Side-chain changes in an antibody Fv against a DUF465 protein

The target is a DUF465 domain-containing protein from Pseudoalteromonas: MCKKTCNLIKELPEFRLKIAELELTDKEFAKLLADYCALEQQITAMEQNTVADFELHIKDLKTRCITIKDRLYIRLKHAP

The starting Fv has these heavy (HC) and light (LC) variable domains: VH: QVQLQESGPGLVKPSQTLSLTCSFSGFKLEGKLLKIGWIRQPSGKGLEWLAYINYEDDANYNPSLKSRLTISKDTSKNQVSLKITSVTAADTAVYFCARSFVNVIFYWGQGTLVTVSS VL: DIQMTQSTSSLSASVGDRVTITCRASQRISMQLAWYQQKPGKAVKLLIYYAMTLMSGVPSRFSGSGSGTDYTLTISSLQQEDFATYFCQQTYDDPLTFGQGTKLEIK

The predicted pose of the binder on its target:
């Protein structure tokens, strides 16, 4: 369904409607969501093309992905 | 230790074919996202990506130059080669071999100067 | 094609200064941006990838920031060895494209 194949809706299904709403109404949420989805897709592609030299780089990107996801969750939880 | 070494002709006459070779060591070319390619820099100018190739022989070319470029590899020799046909003075540049992962260039060669001159 | 613009072609600063170099993409690139350092006689060096991630061995005075179309490289306390040309590159889509470079001159 989602063009970005974003895992956020899969991981936070209780916020599915709120995510859709904020993407349309909150520009900063929309930017952060787009960045999260792009990062998740890139990490997924990297993992499917396993190269030992780059395991630490993938781990660094995953850590950053978790940070962005936490920021998205905070905005979702505090939305009216 | 990852090493990339460019080798080229130094001087090429107009209309000839420029051939470059990158010899690499300290890693194996593998997977779809690890690529070796070529970037050039004309004197006093910016950087221009030319081409890259992966283990599976998927080659991508800069569209503005695609008709003149051929990239190939010889895995048994740990070499990647670039040919540029019909060269002109505009092809005078330092040519860098580059190793990329997911389009990020983690390693650059020292570069080799190629001058196109009559 | 995605155009990368570094509006400042050269910049002078003193040791100890905080320096900021900017890079703008012609479309959103979703943090898919790298910064490189080029010194005469040396191989080009990756400093930062994915906009903010510092490459191992790069001094912590270097940092990256930005999102969307606008990105910056910051050197918090300039050192003599930081004299170089700095390039941004989008890693988002083919063809891979670079900014035209910012030459940092140390007084």
């Amino acid at each position: 369904m989602c063009k970005k194949t974003c895992n956020l809706i899969k991981e936070l299904p209780e916020f599915r409607l709120k995510i859709a709403e904020l993407e349309l109404t909150d520009k900063e949420f929309a930017k952060l969501l787009a960045d999260y989805c792009a990062l998740e897709q890139q990490i997924t592609a990297m993992e499917q093309n396993t190269v030992a030299d780059f395991e630490l780089h993938i781990k660094d990107l995953k850590t950053r992905c978790i940070t962005i996801k936490d920021r998205l969750y905070i905005r979702l939880k505090h939305a009216p | 230790q990852v090493q990339l070494q460019e080798s080229g002709p130094g001087l090429v006459k107009p209309s000839q074919t420029l051939s470059l070779t990158c010899s690499f060591s300290g890693f194996k070319l593998e997977g779809k996202l690890l690529k070796i390619g070529w970037i050039r820099q004309p004197s006093g100018k910016g950087l221009e990506w030319l081409a890259y190739i992966n283990y599976e022989d998927d080659a991508n070319y800069n569209p503005s130059l695609k008709s003149r470029l051929t990239i190939s590899k010889d895995t048994s020799k740990n070499q990647v080669s670039l040919k540029i046909t019909s060269v002109t003075a505009a092809d005078t540049a330092v040519y860098f071999c580059a190793r990329s992962f997911v389009n990020v260039i983690f390693y650059w060669g020292q570069g080799t100067l190629v001058t196109v001159s009559s | 094609d995605i155009q990368m613009t570094q509006s400042t072609s050269s910049l002078s600063a003193s040791v100890g200064d905080r320096v900021t170099i900017t890079c703008r993409a012609s479309q959103r690139i979703s943090m898919q941006l790298a910064w490189y350092q080029q010194k005469p006689g040396k191989a080009v060096k990756l400093l930062i990838y994915y906009a903010m991630t510092l490459m191992s061995g790069v001094p912590s005075r270097f940092s990256g920031s930005g999102s969307g179309t606008d990105y910056t490289l910051t050197i918090s306390s300039l050192q003599q060895e930081d004299f170089a040309t700095y390039f941004c590159q989008q890693t988002y889509d083919d063809p891979l494209t670079f900014g035209q470079g910012t030459k940092l001159e140390i007084k």

The target site is mostly helical. It offers nonpolar side chains such as L39, A45, M46 and L61 among polar or charged ones such as K31, D35, Q42, N49, H57, D60 and R64, with V51, D53 and F54 in a loop. Binder residues carry HC or LC throughout, and numbering runs sequentially along each chain. All structures and binding effects come from computation, and none is measured.

Each variant is compared with the reference, the best design so far, and its changes are kept only if it replaces that design. The first reference is the starting Fv, which cannot be placed reliably on the target.

The first change, LC Q32L, replaces an amide in CDR-L1, whose contacts are unknown, with a nonpolar side chain. Predicted affinity stands below that of the reference. The variant has no dependable pose either, so the cause is unclear.

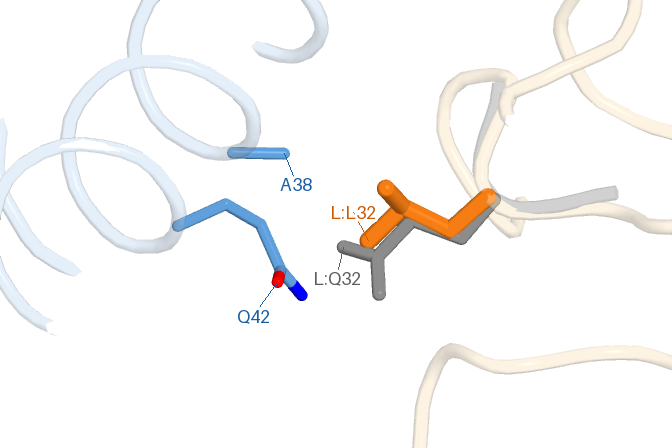
LC Q32L is shown with the old side chain in gray, the new one in orange, and target A38 and Q42 in blue. Dashes in these pictures mark polar contacts in a single prediction; a bond that most other predictions lack is treated as absent in the text.

HC L33V + LC M31F shortens a CDR-H1 side chain and puts a ring into CDR-L1, again without known partners. After these changes, the Fv is predicted to bind more loosely. No reliable structure shows why.

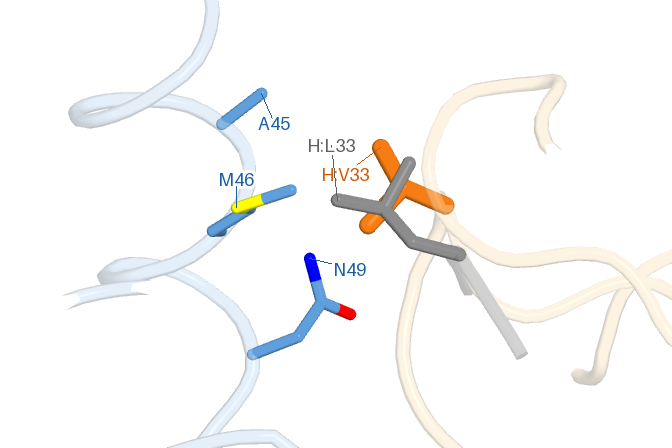
HC L33V is shown with target A45, M46 and N49.

HC F27Y + HC F101I + HC F106M + LC S30H adds a hydroxyl in CDR-H1, removes two rings from CDR-H3 and enlarges a CDR-L1 residue. Predicted binding is weakened relative to the reference. With both poses uncertain, no single change can be blamed.

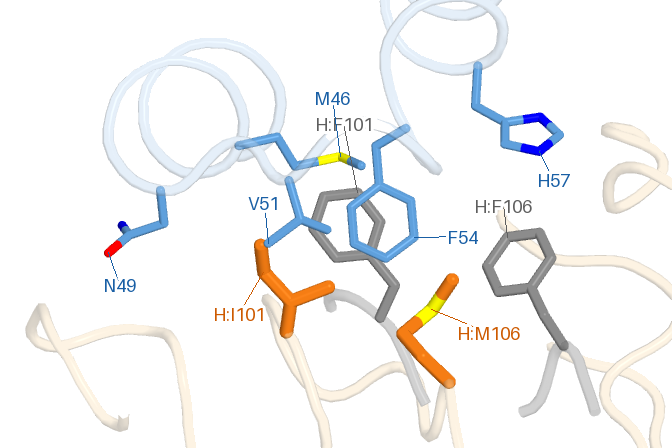
HC F101I + HC F106M is shown with target M46, N49, V51, F54 and H57.

HC L33K + HC F101L + LC M52S + LC T53S puts lysine in CDR-H1, leucine in CDR-H3 and serines in CDR-L2, where the old contacts are unknown. The computed call is better, and this variant becomes the reference. A pose now emerges: HC K33 rests on target A45, and HC L101 lies against target A45, M46 and F54. LC S52 hydrogen-bonds to target R64, and LC S53 to target D60 and R64. Leucine plausibly suits the nonpolar patch and small hydroxyls the charged one, although the gain belongs to the whole set.

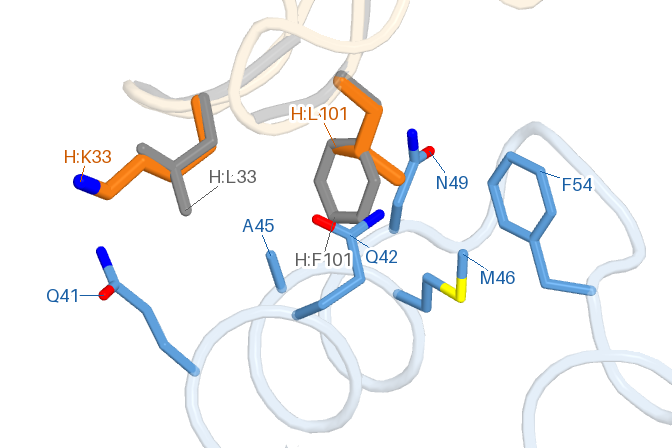
HC F101L + HC L33K is shown with target Q42, A45, M46, N49 and F54.

LC M31F alone replaces a methionine that lies against target D35. Of the two designs, the better predicted binder is the reference. The variant's placement is uncertain; a rigid ring may fit poorly beside the aspartate.

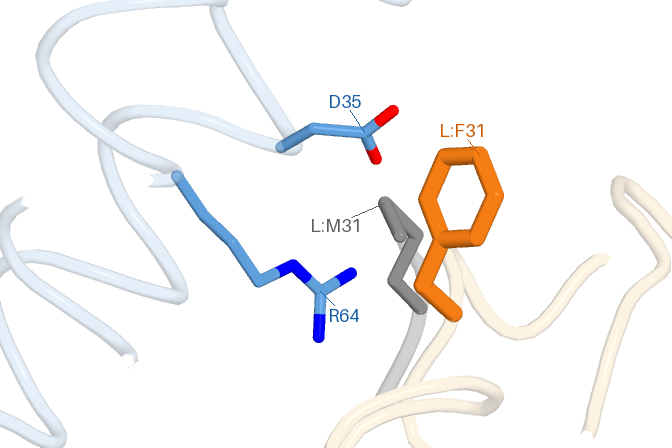
LC M31F is shown with target D35 and R64.

HC L101Y + HC V102S alters the CDR-H3 leucine on target A45, M46 and F54, and the valine on target Q42 and A45. Modelled affinity falls far below that of the reference. No trustworthy pose remains, perhaps because both changes bring hydroxyls to a largely nonpolar patch.

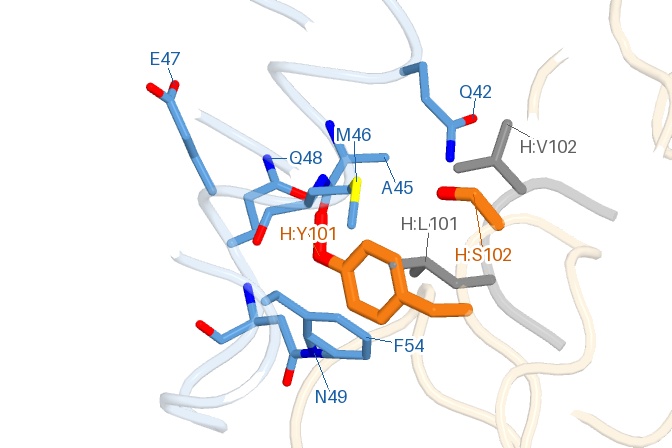
HC L101Y + HC V102S is shown with target Q42, A45, M46, N49 and F54.

HC F106V + LC R28Y replaces a CDR-H3 ring touching target M46 and F54, and a CDR-L1 arginine that grazes target K31. The binder is expected to hold more loosely. Its new contacts are unresolved. Valine may be too short to replace the ring, but either change could be responsible.

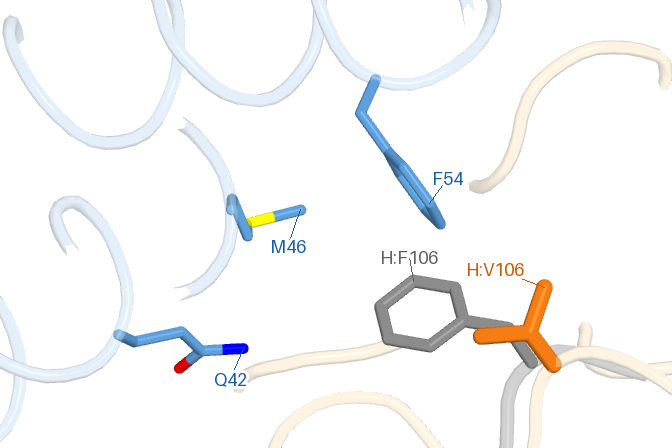
HC F106V is shown with target Q42, M46 and F54.

LC S53T restores the original threonine where serine hydrogen-bonds to target D60 and R64. Predicted binding is greatly weakened, and the pose becomes unreliable. This reversal isolates the serine as important in the reference. Threonine also has a hydroxyl, so its extra methyl probably crowds the contact.

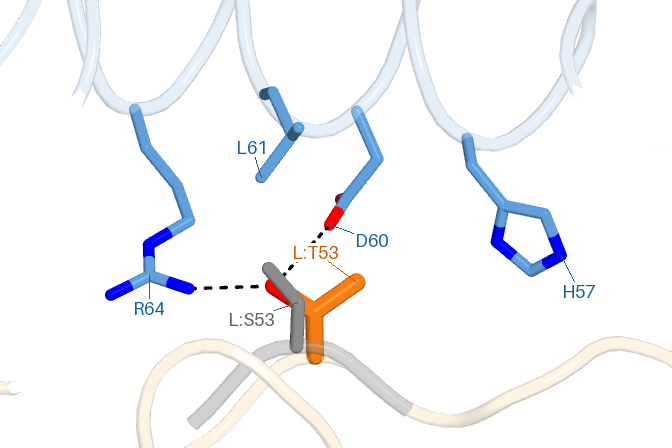
LC S53T is shown with target H57, D60, L61 and R64.

HC F27K + LC S53Y changes that same serine, along with a CDR-H1 phenylalanine that has no consistent target partner. The computed call is far worse. The complex is unresolved, but a bulky tyrosine faring poorly fits the idea of limited room at LC 53. The lysine may also contribute.

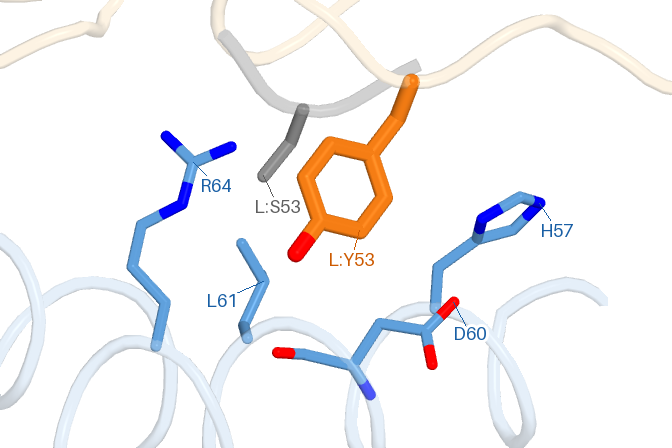
LC S53Y is shown with target H57, D60, L61 and R64.

LC Y49S + LC L54N replaces a framework tyrosine that contacts target M46, H57 and L61 and hydrogen-bonds to that histidine, plus a CDR-L2 leucine that only brushes it. Between variant and reference, the prediction favors the reference. No clear pose results, and loss of the tyrosine's broad surface is a plausible cause.

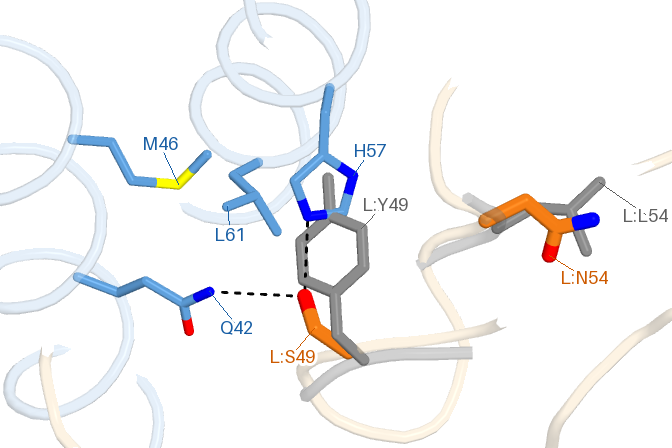
LC Y49S + LC L54N is shown with target Q42, M46, H57 and L61.

HC V104T + HC F106Y introduces hydroxyls in CDR-H3, where the valine skims target Q42 and the phenylalanine meets target M46 and F54. Predicted affinity stands far above that of the reference, so both changes are carried forward. HC T104 has no persistent target contact, while HC Y106 lies against target F54 and H57. HC L34 and HC R99 also reach target F54, and HC K33 gains a backbone hydrogen bond to target N49 while leaving target A45. Better enclosure of the target's F54 ring may explain the gain, though neither change is tested alone.

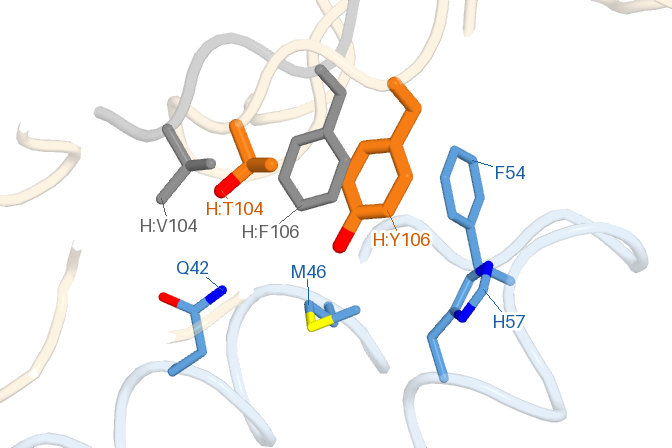
HC F106Y + HC V104T is shown with target Q42, M46, F54 and H57.

LC Q32L returns, now replacing a glutamine in marginal contact with target A38 and Q42. After this change, the Fv is predicted to bind more tightly, and it becomes the reference. The leucine settles against target Q42, which LC Y50 releases. Nearby, LC R28 gains a salt bridge and LC S30 a hydrogen bond to target D35. The same change fares worse in the starting Fv, suggesting that leucine helps only once the surrounding interface positions CDR-L1.

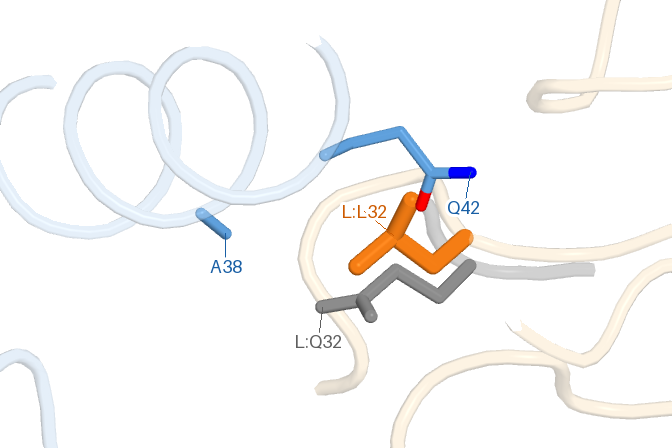
LC Q32L is shown with target A38 and Q42.

HC L101Y alone replaces the leucine now touching target M46, N49 and F54. Predicted binding is weakened. Tyrosine hydrogen-bonds to the backbone of target M46 and N49 and contacts target M46, V51 and F54, but HC V102 loses target Q42. The larger ring may displace its neighbors at a cost that the new bonds do not repay.

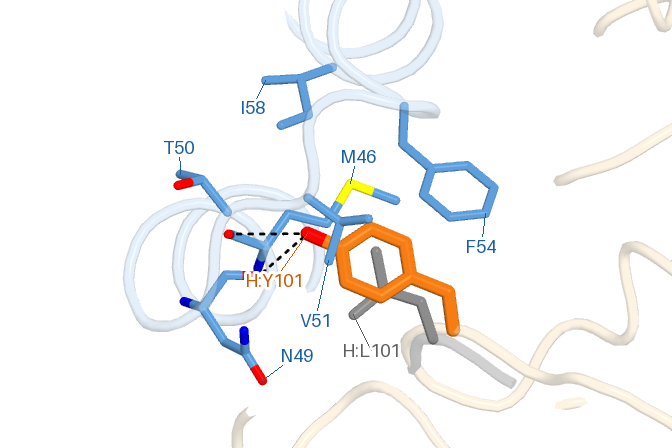
HC L101Y is shown with target M46, N49, V51 and F54.

HC L101I + LC R28I + LC S30R + LC S53G changes that leucine, the CDR-L1 partners of target D35, and the serine linking target D60 and R64. The computed call is far worse, with no credible pose. Removing several polar partners probably hurts, but the effects cannot be separated.

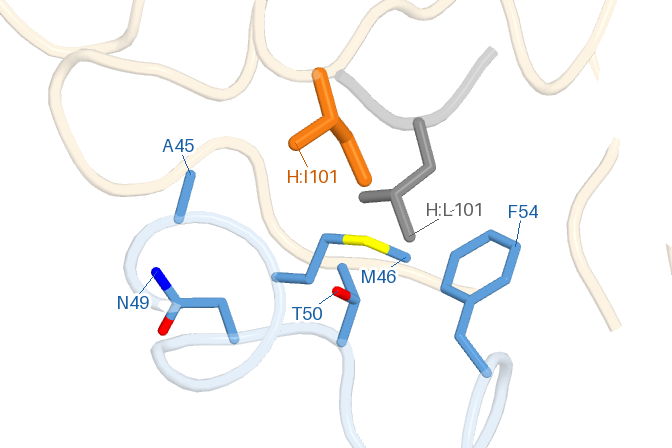
HC L101I is shown with target A45, M46, N49, T50 and F54.

LC Y49T shrinks the framework tyrosine, which now covers target H57 and L61 and hydrogen-bonds to target D60. Of the two designs, the reference is by far the better predicted binder. Threonine touches and hydrogen-bonds to target H57 but misses the other partners, apparently for lack of reach. HC Y106 also loses target H57, suggesting that the tyrosines support each other.

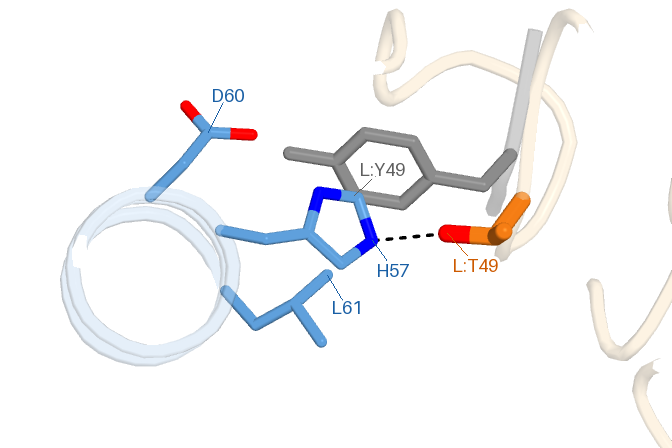
LC Y49T is shown with target H57, D60 and L61.

HC V102S + LC Y49L replaces the same tyrosine and the valine lying across target Q42, A45 and M46. The variant is expected to bind much more loosely and cannot be placed with confidence. Leucine lacks the tyrosine's hydroxyl and serine offers less nonpolar surface than valine, so both may contribute.

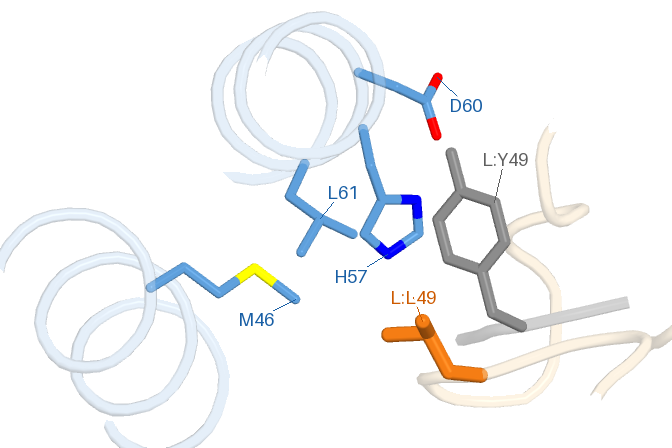
LC Y49L is shown with target M46, H57, D60 and L61.

HC Y106M puts a flexible chain in place of the ring against target F54 and H57. The computed call is worse. Methionine keeps both partners, but HC L101 loses target N49 and HC V102 loses target Q42. A flat ring may hold CDR-H3 in place better, consistent with the earlier variants carrying methionine or valine here.

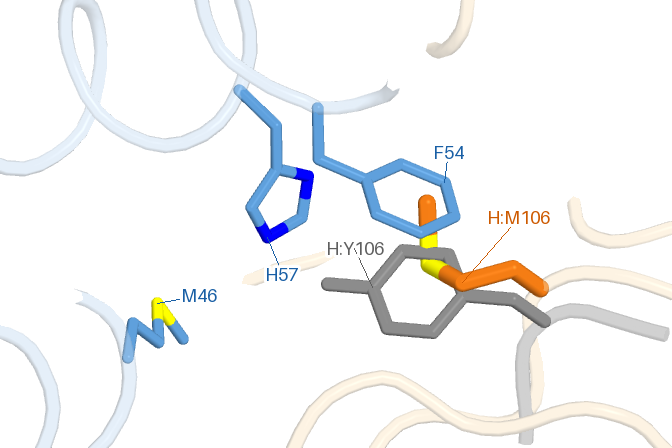
HC Y106M is shown with target M46, F54 and H57.

The best design overall carries HC L33K + HC F101L + HC V104T + HC F106Y + LC Q32L + LC M52S + LC T53S. It is predicted to bind far better than the start, with moderate confidence in its modelled interface.

Its sequence is: VH: QVQLQESGPGLVKPSQTLSLTCSFSGFKLEGKKLKIGWIRQPSGKGLEWLAYINYEDDANYNPSLKSRLTISKDTSKNQVSLKITSVTAADTAVYFCARSLVNTIYYWGQGTLVTVSS VL: DIQMTQSTSSLSASVGDRVTITCRASQRISMLLAWYQQKPGKAVKLLIYYASSLMSGVPSRFSGSGSGTDYTLTISSLQQEDFATYFCQQTYDDPLTFGQGTKLEIK

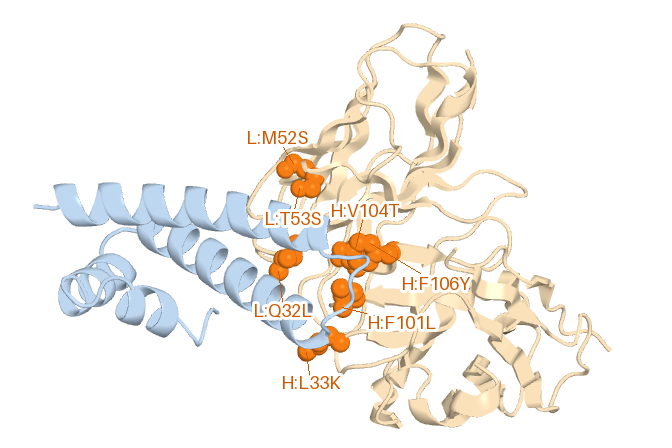
The whole complex is shown with the target in pale blue, the binder in pale orange, and side chains that differ from the start as orange spheres.

Against this target, the predictions favor medium-sized nonpolar side chains, HC L101 and HC V102, around target M46, and an aromatic HC Y106, introduced together with HC T104, against target F54 and H57. At the edge of that patch, HC R99 forms a salt bridge with target D53, while HC K32 and HC K33 make backbone hydrogen bonds to target N49.

On the light chain, they favor tyrosine at LC 49 to span target H57, D60 and L61, with LC Y50 beside it on target L39, L61 and R64. Small hydroxyl side chains at LC 52 and especially LC 53 suit the charged target pair D60 and R64. Once these contacts are established, LC L32 is favored against target Q42, with LC R28 and LC S30 as polar partners for target D35.

The predictions argue against enlarging LC S53, shortening LC Y49, removing the ring at HC 106, or placing tyrosine at HC 101 or phenylalanine at LC 31. Serine at HC 102 is also suspect, although it appears only alongside other changes.